A binder for this site had to solve a mixed chemical problem: covering exposed leucines and tyrosines on neighbouring helices while accommodating the backbone of a glycine-rich loop and a scattering of lysines and glutamates. The target was an insertion element IS150 protein InsJ-like helix-turn-helix domain-containing protein from an unclassified Lactococcus.

Target sequence: MRSFLMVKYSYELKRQVIQDYLEGLGGYKKLAQKYGLPTKSIILQWLNVYEYYGFEGLKRKRKKRTYSREFKLNAVEYYLSKDISYCEAANQLDIDAPTLLTAWVLKYNKYGTNAFRNNGKRQL

Starting minibinder, 66 residues: SPALARVARRLVRIDRRRYKRFVAANGGSISDEQEEAFHRRQARRIKAIMAEARRFVRLHGHHHHQ

Computed backbone of the complex, before any changes:
């Protein structure tokens, strides 16, 4: 859905639309109008996902990421070299949450370049 | 319930296929009136099948293992 790719619809909305469909409360266009969706194509996309993966496929999926030691060090050094917020840095570096970067910076401040060694398993 | 979820997903698959065939049979484009009529018919079918699936799950919930 190109025109709304920057707008993320909640799982609860998607679930309710599909439940209404399964209860026979309307077709694609009627449900799009009911829930204020810009086109019925959005619902068709959700139904396609639902067909193959059920409701679990409609949840916003953050791929569970593990970050390498080198990536974390580079991210911290990037942040420290720029006068930007944690949120801005996390967005620029495609880090899932600013709180991850916050935690990495705290570790780096405490342990320096040894902050993310795997021997002690003190990683996020 | 896993059985109900399986039925619901199959219904969605079948309904999507029926919709595509309906649109194709009408030259690749349908009016709003045609679309609502299609979905009104499918709503009756979906309701009936889901009601039967729920009844089936209730009946077999008492005799699951023999």

All structures and binding outcomes here were computational estimates, and none was measured.

In the starting model, binder helix 1 laid A8 and V12 against the target's L22, L47 and Y50, and placed R9, R13 and R16 around target E51. Helix 2 ran along the target's G24–G27 loop, with D32 and E35 paired to target K29 and K40. Each trial introduced mutations into the template, meaning the best binder so far.

In trial 1, A8S/V12N/E36K greatly impaired predicted binding. The variant could not be placed reliably on the target. Polar side chains at 8 and 12 plausibly suited the hydrophobic patch poorly, but E36K also put a positive charge where the binder had touched target K30, so the cause was unresolved.

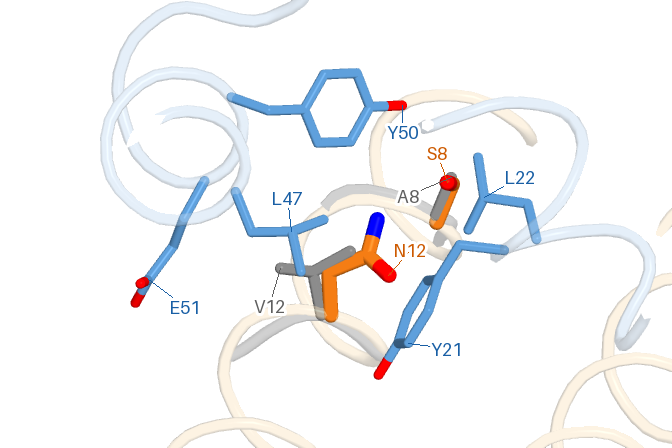
A8S and V12N laid onto the template's pose near target L22, L47 and Y50, with old side chains gray, new ones orange and target residues blue. Throughout, dashed lines are the polar contacts of just the one model drawn; the text goes by what most predictions agree on, which may be fewer bonds.

Next to the template, the R9W/D15W variant of trial 2 was predicted to bind far worse. R9 had hydrogen-bonded to the backbone of target E51 and Y52, and D15 to target Y21. No dependable complex emerged, perhaps because bulky indoles could not reproduce those polar contacts.

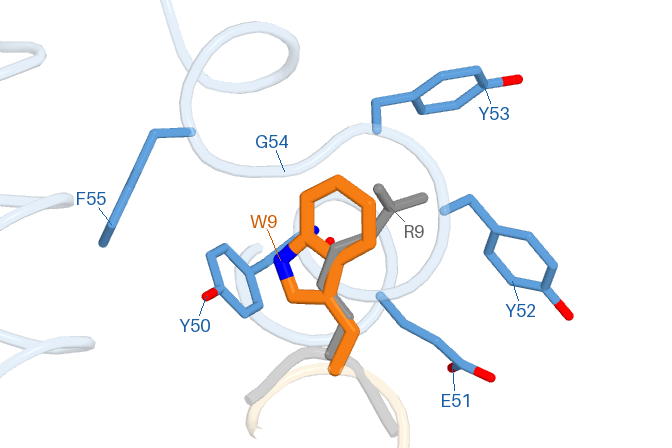
R9W laid onto the template's pose beside target Y50 through F55.

With A3L, in trial 3, predicted affinity held. Neither alanine nor leucine kept contact with the target from this early position in helix 1, and the mutation was not retained.

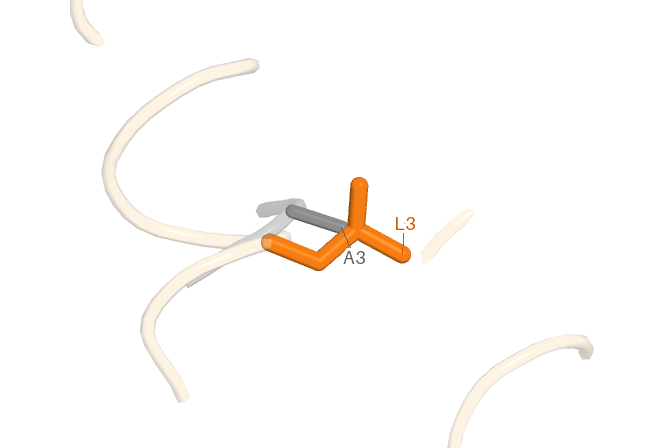
A3L, with no target residue near enough to draw.

Trial 4 evaluated H39I, which bound more weakly than the template in the prediction. The histidine had rested against target G27, whereas the variant's placement was uncertain. A beta-branched, nonpolar side chain may have fitted poorly against the loop backbone.

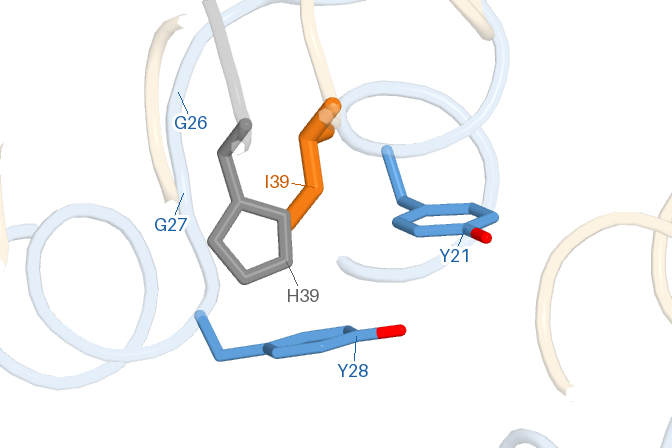
H39I beside target Y21, G26, G27 and Y28.

When D15N/R40A was made in trial 5, predicted recognition of the target improved. N15 only grazed target Y21 and Y28, where D15 had hydrogen-bonded to Y21, but binder V12 gained packing against that tyrosine. Binder position 40 made no lasting contact in either form. Removing a charge beside aromatic rings may have eased burial, though neither mutation was tested alone. Both entered the template.

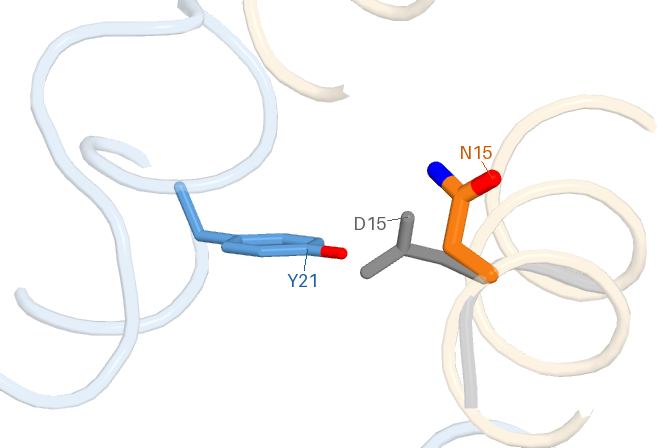
D15N beside target Y21, with the old binder laid onto the new pose.

Bearing S1Q/A8L/A43F, the binder of trial 6 was predicted to bind less strongly. F43 reached target Y21 and L22 as well as G24, but L8 lost the alanine's contact with target Y50, and binder R9 lost its backbone hydrogen bonds. Position 1 stayed out of the interface. The added bulk may have shifted helix 1.

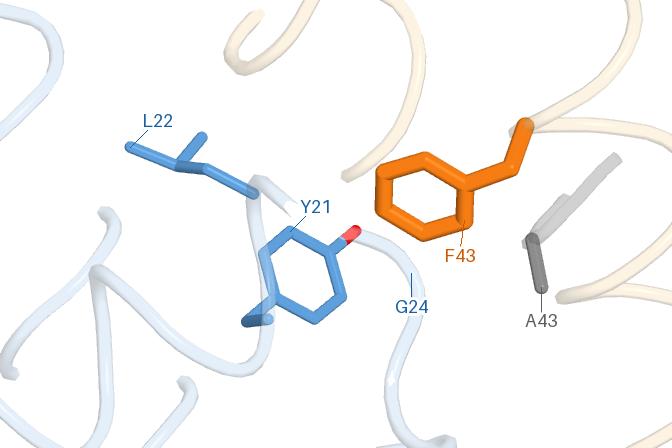
A43F beside target Y21, L22 and G24.

Introduced in trial 7, A43Q/A48R had no appreciable effect on computed binding. Q43 kept the contact with target G24 and added a hydrogen bond to the G26 backbone, while binder position 48 remained unengaged. The new bond brought no evident benefit, and the template was unchanged.

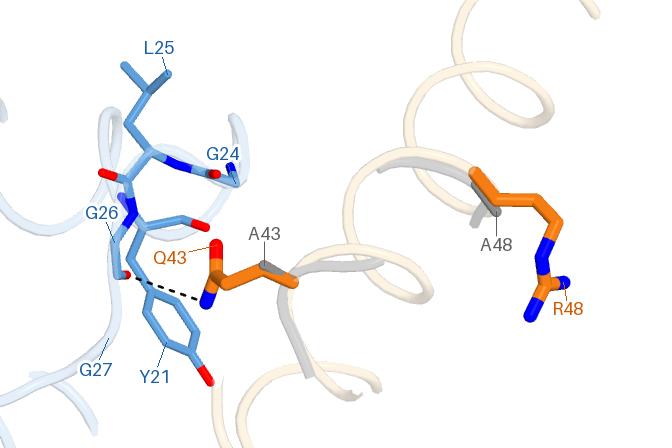
A43Q and A48R with target Y21 and the G24–G27 loop.

Compared with the template, R13N/I46W/M50Q bound far worse in the predictions for trial 8. Locally, N13 gained a hydrogen bond to target E51, W46 met target Y21 and L22 as isoleucine had, and position 50 still only brushed L22. The losses lay elsewhere: binder V12, R16 and K47 parted from target Y21, L47 and E23, respectively. The larger tryptophan may have disturbed the fit, but it was not isolated.

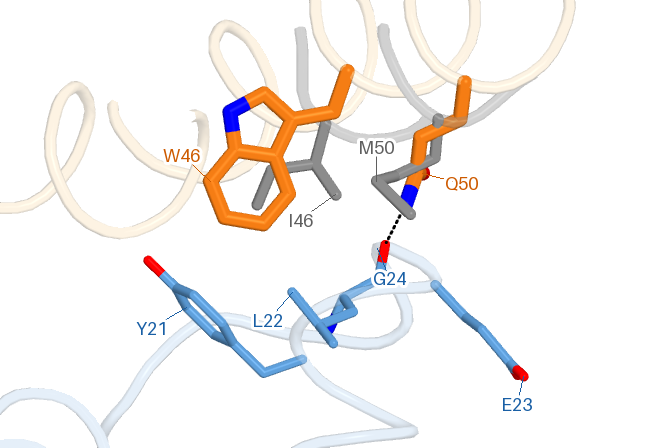
I46W and M50Q beside target Y21 through G24.

When A24R went into the binder in trial 9, expected affinity stayed about level. Neither side chain engaged the target steadily, and the template kept its alanine.

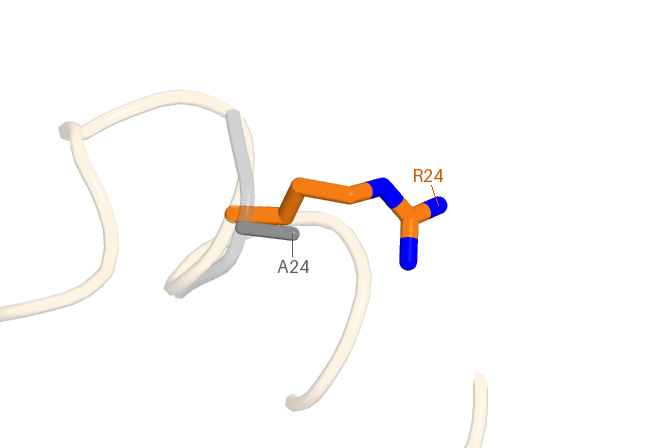
A24R, with no target residue within drawing range.

Trial 10 tested R16L/A24R/A43Q, and this binder was predicted to bind more strongly than the template. L16 kept the packing against target L47 and N48, while giving up the arginine's hydrogen bond to N48, its salt bridge with E51 and its proximity to the like-charged target K82. Q43 hydrogen-bonded to the target G24 backbone, and binder V12 and Y19 gained contact with target E51 and L44, respectively.

Because A24R and A43Q had each appeared in a neutral trial, R16L was the likeliest contributor, although a combined effect remained possible. Leucine plausibly covered the nonpolar surface without the charge repulsion. All three mutations were carried forward.

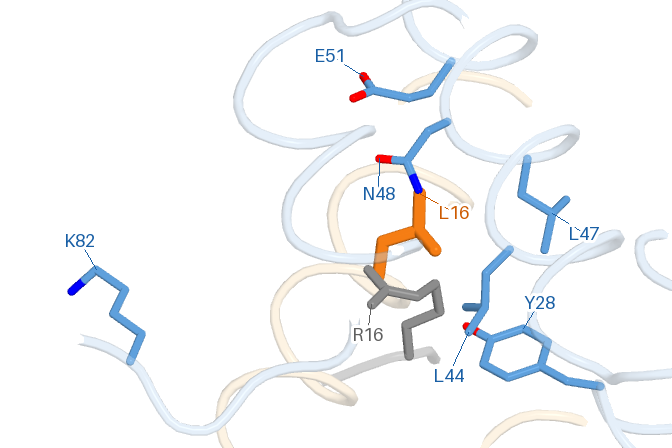
R16L among target L44, L47, N48, E51 and K82.

With Y19L/Q43E, in trial 11, modelled recognition deteriorated sharply. L19 still touched target Y28 but lost the tyrosine's packing against L44 and its hydrogen bond to K40. E43 exchanged a backbone hydrogen bond at target G24 for one at G27 and paired with target K30. The new salt bridge apparently could not offset the lost ring, the cost of placing a carboxylate against the loop, or both.

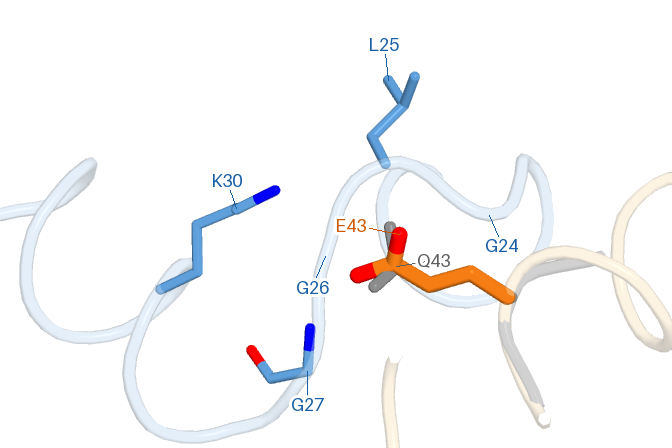
Q43E beside the target's G24–G27 loop and K30.

Carrying K20R, the binder of trial 12 bound with essentially unchanged predicted strength. The lysine had only skimmed target E88, whereas arginine hydrogen-bonded to target N48. Such a bond may merely replace one with water, and the mutation was not kept.

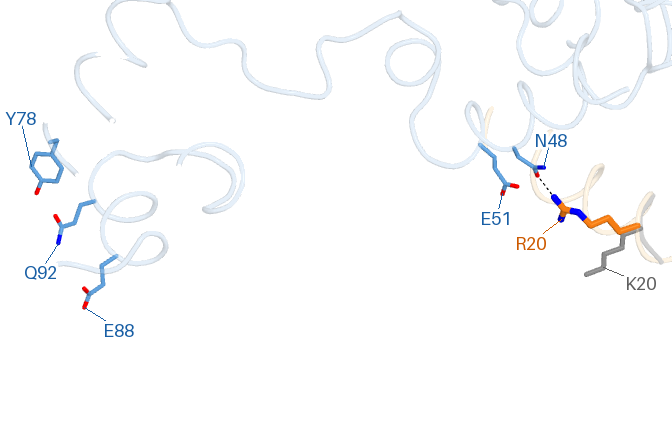
K20R with target N48, E51 and E88.

In trial 13, H39S improved predicted binding. Histidine had packed against target G27 and Y28, which serine hardly reached. The gains came from its neighbours: binder Q42 hydrogen-bonded to target Y28, and Q43 both packed against target Y21 and bonded to its backbone. Read alongside H39I, this suggested that a small polar residue let helix 2 settle against the loop in a way that isoleucine did not. S39 joined the template.

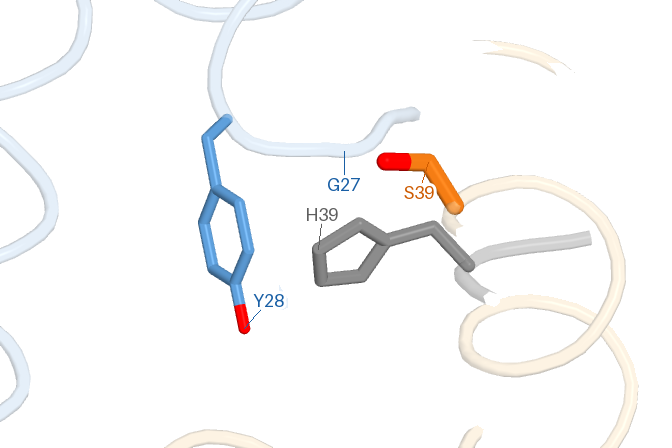
H39S beside target G27 and Y28.

Set against this template, N15I/Q42I was computed to bind far worse in trial 14. By then N15 was hydrogen-bonded to target Y21, and Q42 to target Y28. Isoleucine could supply neither bond: I15 packed against Y21, and I42 scarcely reached it. Binder A8 and V12 also lost some packing. These tyrosines seemed to favor polar partners, although the two mutations were not separated.

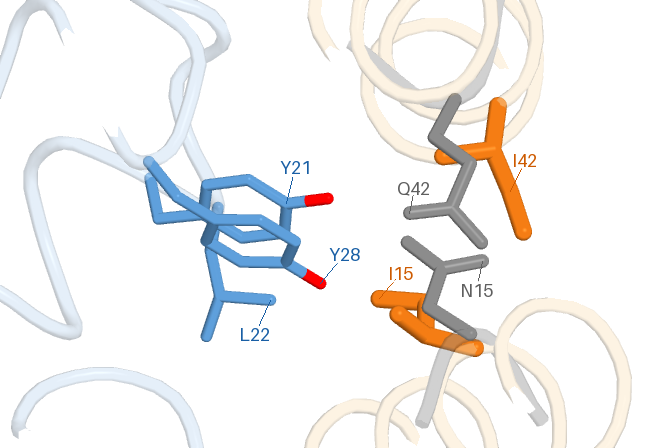
N15I and Q42I beside target Y21, L22 and Y28.

When R13H/Y19E/E35K was introduced in trial 15, predicted affinity fell. H13 hydrogen-bonded to target E51 and E19 to target Y28, but position 19 lost its contact with target L44. K35 turned a salt bridge with target K40 into a meeting of like charges, and binder D32 and Q42 lost their polar partners. Both repulsion and poorer packing may have contributed.

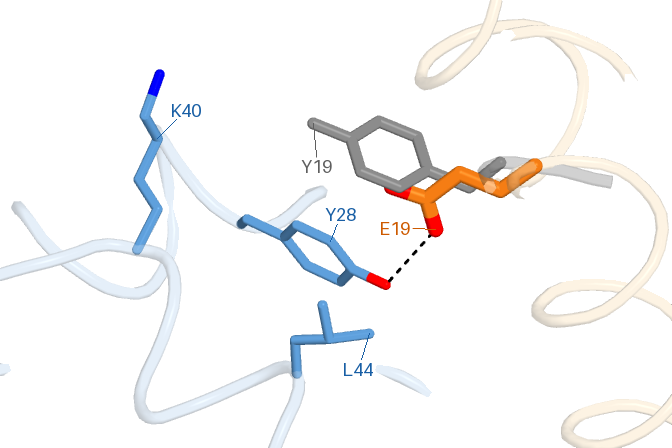
Y19E beside target Y28, K40 and L44.

Trial 16 evaluated A5K/R9F, which was expected to bind much more weakly than the template. F9 still lay against target Y50 and G54, but lost the arginine's packing against E51 and Y53 and its hydrogen bonds to the E51 and Y52 backbone. K5 lost only a marginal contact with target Y50. A phenyl ring has no donors for the free carbonyls at a helix end, which made R9F the likelier, though unproven, cause.

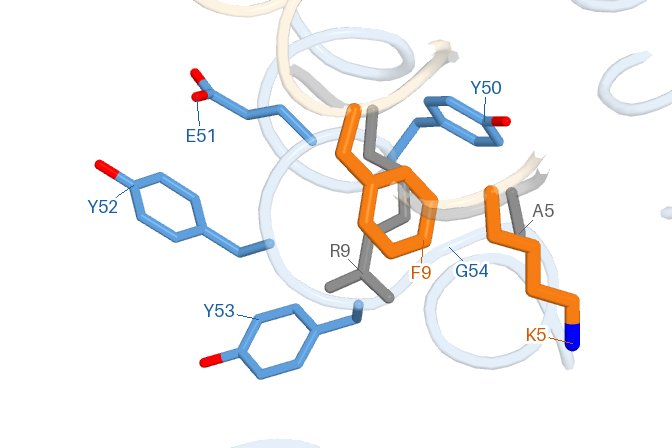
R9F and A5K beside target Y50 through G54.

Once D32M/E35I was made in trial 17, predicted recognition deteriorated severely. The carboxylates had formed salt bridges with target K29 and K40, and without them no reliable binding arrangement was found. At least one of these charge pairs probably helped to position helix 2.

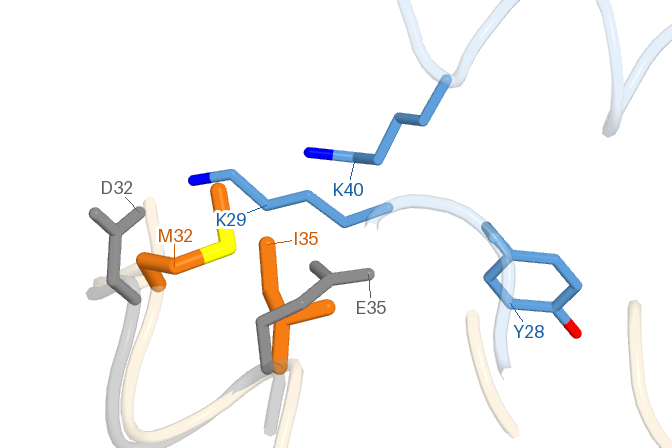
D32M and E35I laid onto the template's pose near target Y28, K29 and K40.

Bearing R9W/E35R, the binder of trial 18 was predicted to bind far less strongly. Its position on the target was too uncertain to assign contacts. The mutations removed the arginine that had bonded to the target backbone and reversed the charge facing target K40, and either could have been responsible.

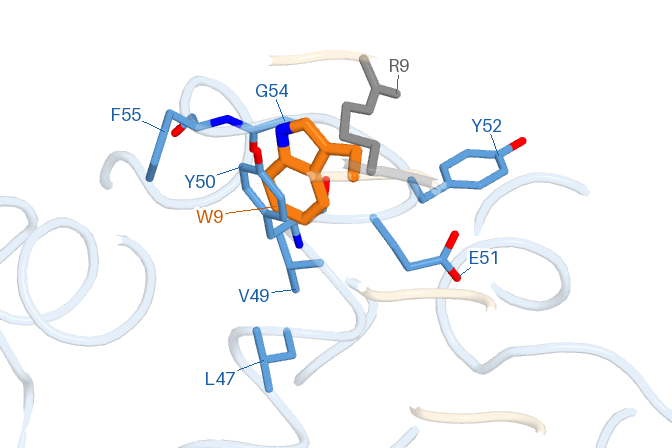
R9W laid onto the template's pose near target Y50, E51, Y52 and G54.

The best design overall was that of trial 13, which carried D15N/R16L/A24R/H39S/R40A/A43Q and was predicted to bind far better than the starting binder, with a confidently modelled interface.

Final sequence: SPALARVARRLVRINLRRYKRFVRANGGSISDEQEEAFSARQQRRIKAIMAEARRFVRLHGHHHHQ

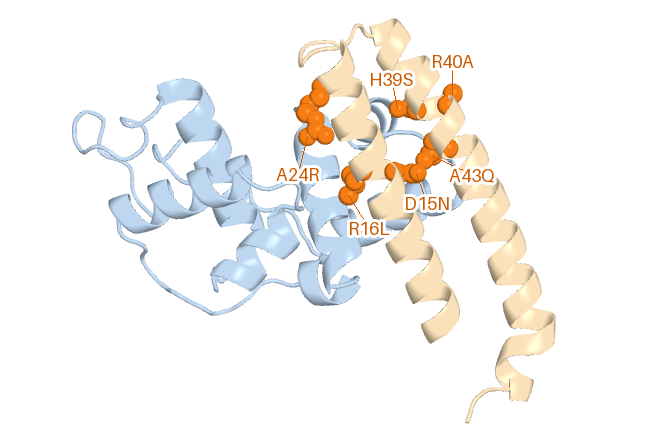
The final complex, with the target pale blue, the binder pale orange and the side chains that differ from the start as orange spheres.

On binder helix 1, the predictions favored compact nonpolar residues, A8, V12 and L16, over the target's L22, L47 and Y50 patch, and an aromatic Y19 across target Y28 and L44. Alongside them, R9 bonded to the backbone of target E51 and Y52, and a neutral N15 to target Y21. On helix 2, they favored acidic D32 and E35 opposite target K29 and K40, a small S39, glutamines at 42 and 43 for target Y28 and the loop backbone, and I46 against target Y21 and L22. Binder positions 3, 20 and 24 were indifferent to the single changes tried.

The predictions disfavored isoleucine at 39, along with variants that put aromatics at 9, added hydrophobic bulk at 8, 43 or 46, made 8 and 12 polar, made 15 and 42 nonpolar, or gave up Y19 or the acidic pair. Of these preferences, only that at position 39 rested on single mutations, and the others were inferred from combinations. Overall, the models favored close-fitting side chains matched to each patch's polarity over added bulk.